# Mutating a minibinder against a phage tail terminator protein

The surface that this minibinder covered on the phage tail terminator protein was mostly exposed β-strand, where arginines lay among a tyrosine and small nonpolar side chains. The 94-residue binder met it with strands and loops of its own.

Target sequence: MEQNKALRSGVLAHLTENLPGNLFKTSLDDWRIVSVEETPLLMVYLEDGELDSQYMESGEKYSGVLQVSIYLGTGTTDALLDEMGEQIKLAMPVAHRIEGLATLYRRGFRYERSEDGVYRALHLNHIYRLE

Starting binder: QSLRSRRVPVNPADLGPEYADAQVDLDLYRDANGNLAAFVFIHSKAADRATLENIRRLLRARGYELSDDGIDIDVYKGDDGIPAVMLDGVVRPQ

Predicted complex (target, then binder):
């Protein structure tokens, strides 16, 4: 869906422009399984979408969940995830409008550690509302 | 004529003096059933479930009555420790 691709790309572009240039080795605007060699990794991806409104002249509008995720490899700490997460939060305030695209509303966070200990992640959860 | 979603400017102090430093978003739109609806987001130390009444007054001042049926309100505390309110509801012109 064209709007979903634009949303992922637009959020990643915003983050890339407003984060320190050496913070991440890899930055993705699409979900995939990652390897430790790609970390520090930034990922922007959509979880879902519900039809928010219907406009006869403007087409379908969706809202749903967008994740901004940080992945780190072995030998890293939650403290480092937290530091990198604070940088994301500075670049994307609690309600962040990307003009002509969407508003992103931060809802919370979740830590993830892989079962085999290969990686750890911090997921910043957002509600998106397309314009 | 057109029912495009419209971001409405809001002075946060219109919710009350305790909200003067809040971030407030208000959208008026048509929902999937064709009803006129409002979306409200408030991020403020003052926000809680009682903020619903501040939202009703805000909408009334703009000529809309929030329906008691089908209000979707979520009150939460973000990772910054500051409360937020997210509301969707059907409105009617007065």
């Amino acid at each position: 869906m064209e709007q979903n691709k634009a949303l992922r790309s637009g959020v990643l572009a915003h983050l890339t422009e407003n984060l320190p240039g050496n913070l991440f080795k890899t930055s993705l605007d699409d979900w995939r399984i990652v390897s430790v060699e790609e970390t520090p990794l930034l990922m922007v991806y959509l979880e879902d979408g519900e039809l928010d409104s219907q406009y006869m002249e403007s087409g379908e509008k969706y809202s749903g969940v967008l994740q901004v995720s940080i992945y780190l490899g072995t030998g890293t700490t939650d403290a480092l995830l937290d530091e990198m997460g604070e940088q994301i939060k500075l670049a994307m305030p609690v309600a962040h409008r990307i003009e002509g695209l969407a508003t992103l509303y931060r809802r919370g966070f979740r830590y993830e550690r892989s079962e085999d200990g290969v990686y750890r992640a911090l997921h910043l959860n957002h509600i998106y509302r397309l314009e | 004529q057109s029912l495009r979603s419209r971001r409405v400017p809001v002075n946060p102090a219109d919710l009350g003096p305790e909200y003067a430093d809040a971030q407030v978003d208000l959208d008026l739109y048509r929902d999937a059933n064709g009803n006129l609806a409002a979306f409200v987001f408030i991020h403020s130390k003052a926000a809680d479930r009682a903020t619903l009444e501040n939202i009703r007054r805000l909408l009334r001042a703009r000529g809309y009555e929030l329906s008691d049926d089908g209000i979707d309100i979520d009150v939460y505390k973000g990772d910054d420790g500051i409360p937020a309110v997210m509301l969707d509801g059907v409105v009617r012109p007065q």

None of these binders was made or assayed, so every structure and outcome is a prediction. Each step mutated the parent, the best design up to that point, and was compared with it. Residues belong to the binder unless marked as the target's.

## I to L at position 73

I73, on the fourth strand, had no lasting contact with the target. With leucine there, the rank was essentially unchanged, and isoleucine stayed. Leucine did not engage the target either.

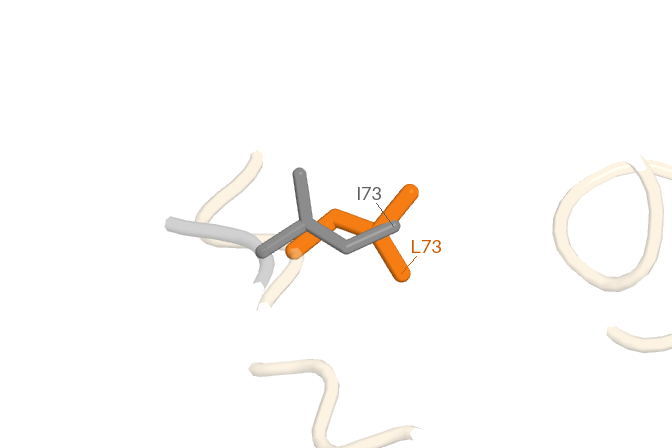
I to L at position 73, old side chain gray and new orange, with no target residue (blue in close-ups) near enough to draw. The close-ups each come from a single predicted structure, whose polar contacts are dashed; the text follows the consensus of the predictions, so the two can differ.

## A to S at position 32

Loop residue A32 grazed target D52, S53 and Q54. The serine variant ranked higher and became the parent. Serine only brushed target L51 and S53, but the binder shifted, and R6 gained a salt bridge to target D52 and a hydrogen bond to the backbone of target L130. These may have outweighed R6's approach to the like-charged target R129 and D79's lost contact with target F109.

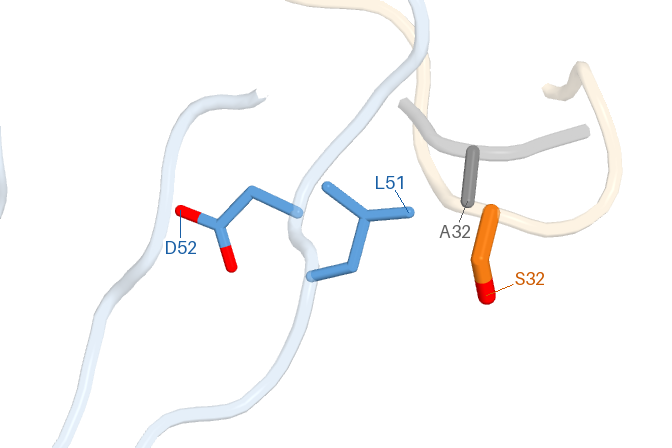
A to S at position 32, with target L51 and D52.

## S to M at position 32

The new serine, lightly touching target L51 and S53, was changed to methionine. Computed binding stayed about level, so serine was kept. Methionine lay against target Y55, but the binder moved and R6 lost its recent contacts, perhaps cancelling any gain.

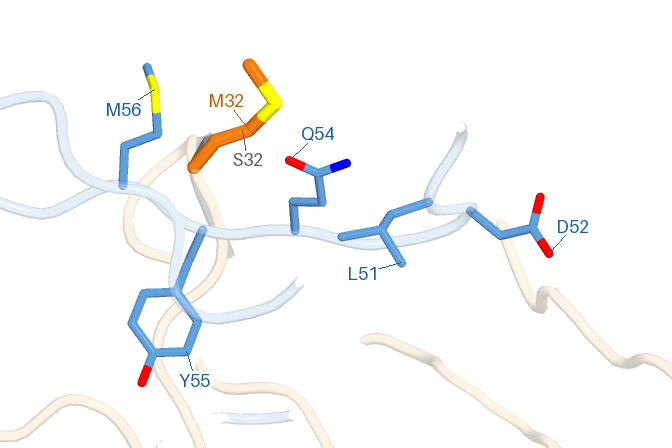
S to M at position 32, with target D52, Q54 and Y55.

## F to L at position 39

F39, on the second strand, rested against target Y105 and R129. Leucine was predicted to weaken binding greatly and was dropped. The variant could not be placed reliably on the target. Leucine is hydrophobic but lacks a flat ring, which probably suited the tyrosine and arginine opposite.

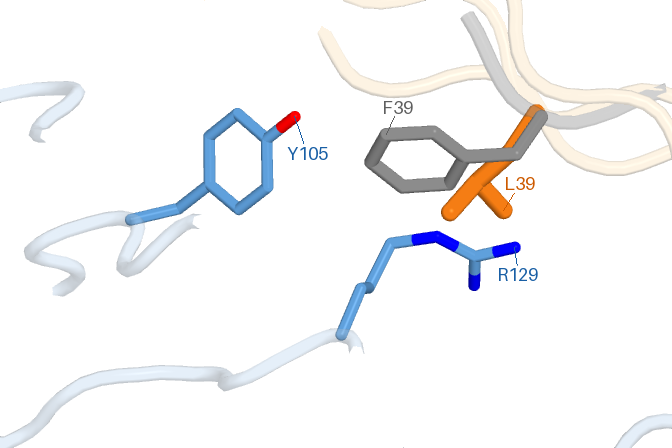
F to L at position 39, overlaid on the parent's pose beside target Y105 and R129.

## Y to Q at position 76

Y76, on the fourth strand, lay against target R107. With glutamine, computed binding went down sharply, and tyrosine was retained. No dependable binding arrangement emerged. Glutamine can form hydrogen bonds, but presumably could not replace the broad surface that a ring offers an arginine.

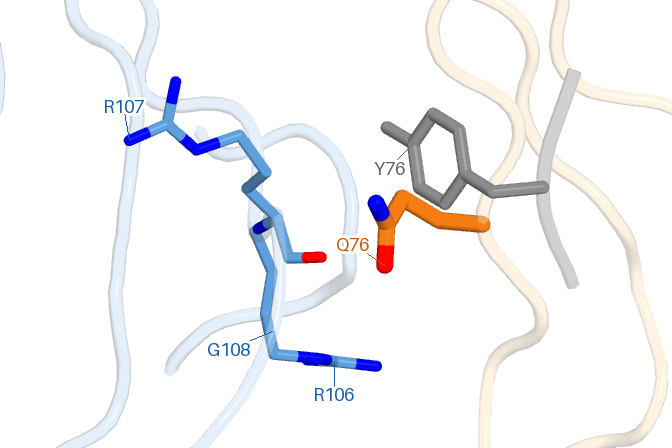
Y to Q at position 76, with target R106, R107 and G108.

## F to I at position 39

This step put isoleucine where F39 met target Y105 and R129. The design ranked far lower and was discarded. Its placement was uncertain, and as with leucine, hydrophobicity alone seemed insufficient.

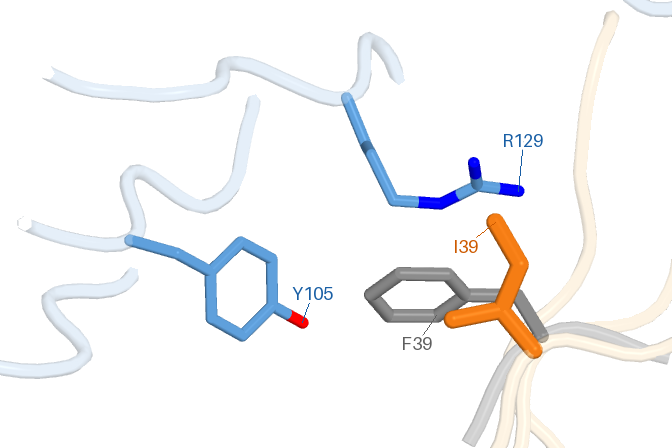
F to I at position 39, overlaid on the parent's pose beside target Y105 and R129.

## L to V at position 3

L3, in the N-terminal loop, leaned on target Y55. Valine made little difference to the rank and was not adopted. It only skimmed target E57 and S58, suggesting that the leucine contact had contributed little.

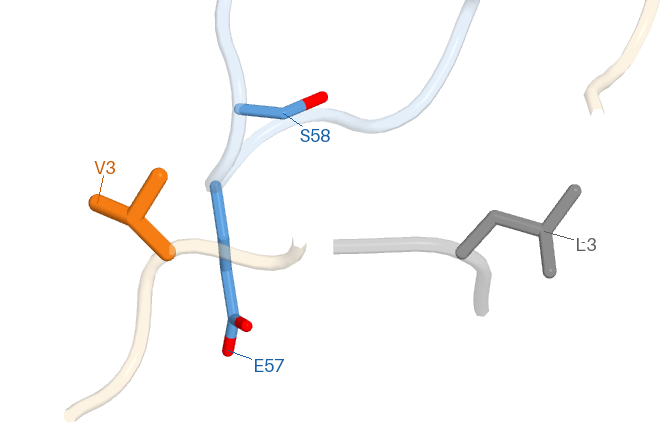
L to V at position 3, with the parent overlaid on the new pose near target E57 and S58.

## F to N at position 39

Small, polar asparagine replaced the F39 ring beside target Y105 and R129. Predicted binding weakened severely, so phenylalanine remained. The modelled complex was unreliable, but all three replacements pointed to a need for the ring's size and shape.

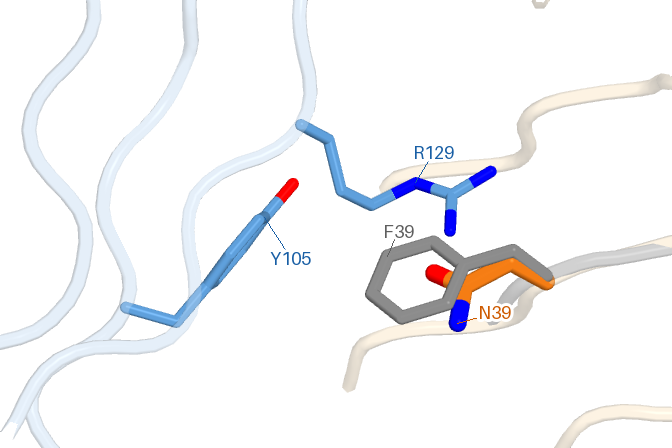
F to N at position 39, overlaid on the parent's pose beside target Y105 and R129.

## Y to Q at position 29

Y29, on the first strand, contacted target D52. The glutamine variant ranked alongside the parent, which was kept. In a shifted pose, glutamine touched target Y55 and hydrogen-bonded to its backbone, apparently an even trade.

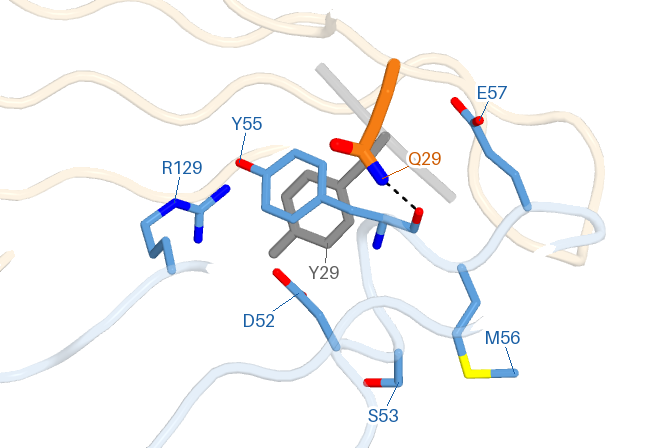
Y to Q at position 29, with target D52, S53 and Y55.

## D to W at position 27

D27, also on the first strand, formed a salt bridge with target R129. Tryptophan sent computed binding steeply down and was rejected. Its contacts could not be assigned with confidence. Lost charge pairing, added bulk or both could have been responsible.

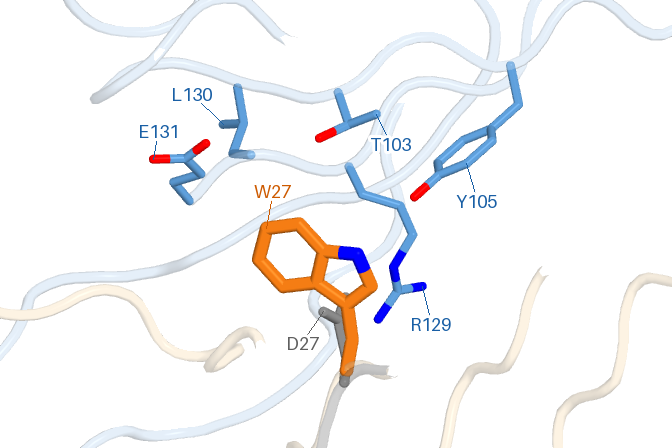
D to W at position 27, overlaid on the parent's pose near target T103, Y105 and R129.

## D to V at position 80

Loop residue D80 made only glancing contact with target V94. The valine variant ranked much lower, and aspartate stayed. There was no trustworthy pose, and so faint a contact did not explain the loss. Possibly the β-branched valine disturbed the loop's shape.

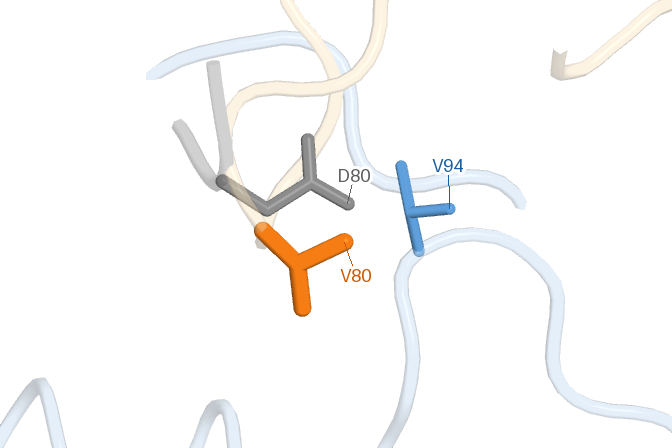
D to V at position 80, overlaid on the parent's pose near target V94.

## R to K at position 7

From its loop, R7 hydrogen-bonded to target T103 and Y105, close to the like charge of target R129. Lysine was predicted to weaken binding and was not kept. The variant's position on the target was unclear. Since lysine preserved the charge, arginine's reach and multiple hydrogen-bond donors probably mattered.

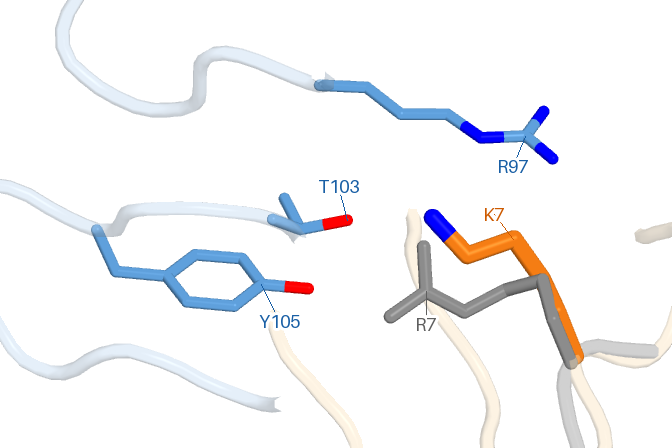
R to K at position 7, overlaid on the parent's pose near target R97, T103 and Y105.

## G to A at position 78

G78, on the fourth strand, had no consistent target contact. With alanine, computed binding went up, and the mutation joined S32 in the parent. The added methyl group sat against target V94, although R7 also came near the positive target R97. The nonpolar contact likely helped, and alanine may have steadied the strand, being less flexible than glycine.

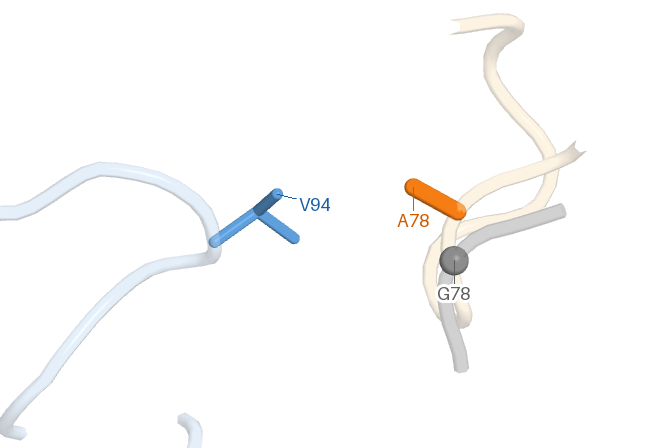
G to A at position 78, with target V94.

## R to Y at position 7

R7, still hydrogen-bonded to target T103 and Y105 and now near target R97 and R129, was changed to tyrosine. The variant ranked far lower, so arginine was retained. Tyrosine bonded to target Y105 but merely rested on target T103. Elsewhere, R6 gained contact with target R129 and M86 lost contact with target I127. Relieving charge repulsion apparently could not make up for losing arginine's bonding geometry.

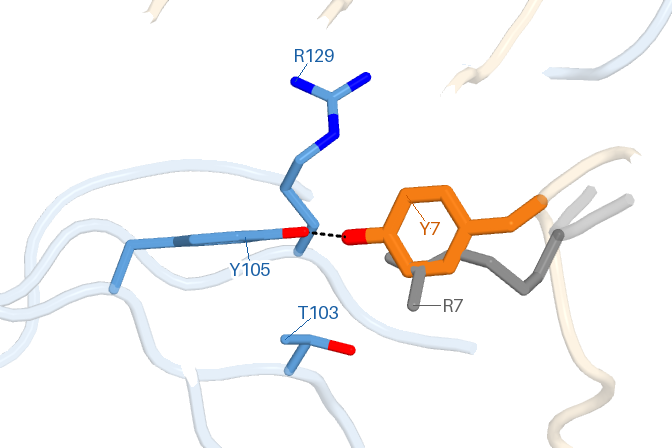
R to Y at position 7, with target T103, Y105 and R129.

## D to Y at position 79

Loop residue D79 touched target K89 and R106, forming a salt bridge with the latter. Tyrosine was predicted to strengthen binding greatly and was carried forward. It nestled among target K89, R106, G108, F109, L124 and H126, hydrogen-bonded to that histidine, and made a backbone-to-backbone hydrogen bond with target R107.

The binder also shifted: Q23 gained contact with target A95 and Y29 bonded to target Y62, while R6 lost its bonds to target D52 and Y62. Covering this partly nonpolar patch with a ring that carries a hydroxyl was probably worth more than the salt bridges given up.

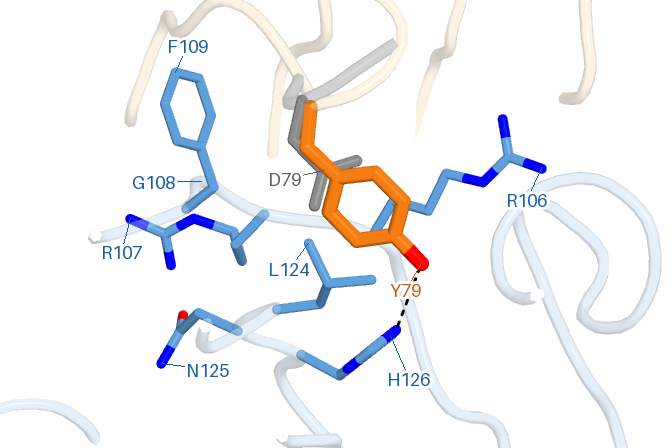
D to Y at position 79, with the parent overlaid on the new pose near target R106, F109, L124 and H126.

## Q to I at position 23

Q23, on the first strand, lay over target V94 and A95. Isoleucine lowered the rank steeply and was set aside. No credible pose was found, and the nonpolar neighbors did not explain the result. Glutamine's length or polar tip may have been needed.

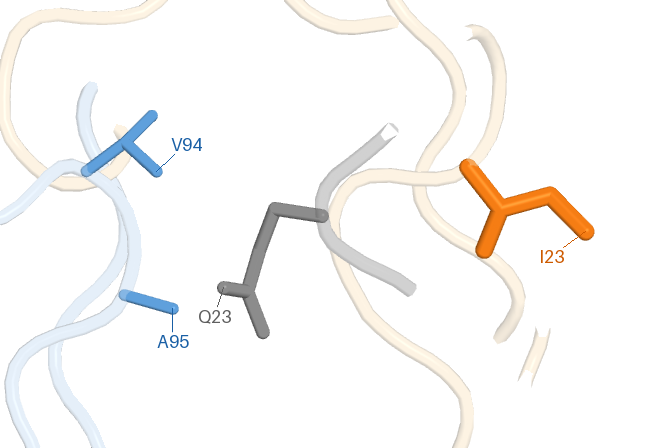
Q to I at position 23, overlaid on the parent's pose beside target V94 and A95.

## Y to A at position 79

Alanine removed the Y79 ring from the patch around target F109, L124 and H126. Computed binding fell a long way, and tyrosine stayed. The variant had no well-defined placement. Like the comparison with aspartate, this suggested that the site rewarded a large side chain with extensive contacts.

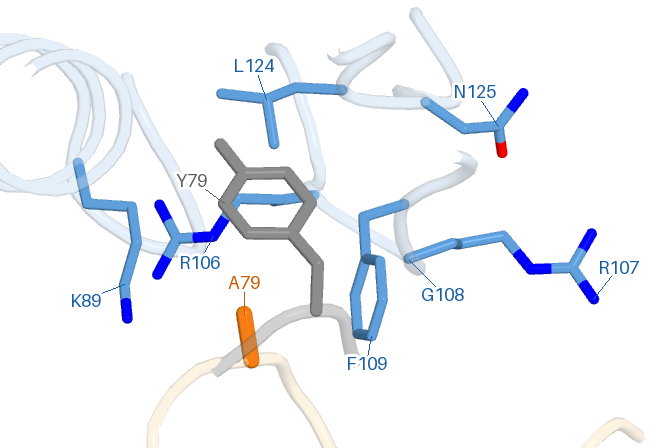
Y to A at position 79, with target K89, R106, F109 and L124.

## The resulting design

The best design combined A to S at position 32, G to A at position 78 and D to Y at position 79. It ranked far higher than the start, and its interface was confidently predicted.

Final binder: QSLRSRRVPVNPADLGPEYADAQVDLDLYRDSNGNLAAFVFIHSKAADRATLENIRRLLRARGYELSDDGIDIDVYKAYDGIPAVMLDGVVRPQ

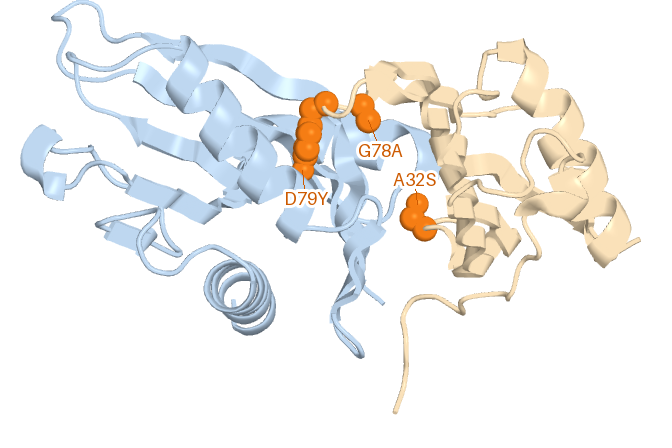
The final complex, with the target pale blue, the binder pale orange and the mutated side chains as orange spheres.

## What this target wants from a binder

The predictions favored three aromatic side chains: F39 against target Y105 and R129, Y76 along target R107, and Y79 in the patch around target F109 and H126. They also favored alanine over glycine at position 78, beside target V94, arginine at position 7 for hydrogen bonds to target T103 and Y105, and glutamine at position 23. Serine at position 32 seemed to help indirectly.

Acidic residues complemented the target's arginines in the final model, with D74, D80 and D88 pairing with target R107, R106 and R129, respectively, although positions 74 and 88 were never varied. The mutations tried at positions 3, 29 and 73 mattered little. The predictions argued against removing any of the three rings, replacing R7 even with lysine, or putting the tested hydrophobic residues in place of Q23, D27 or D80.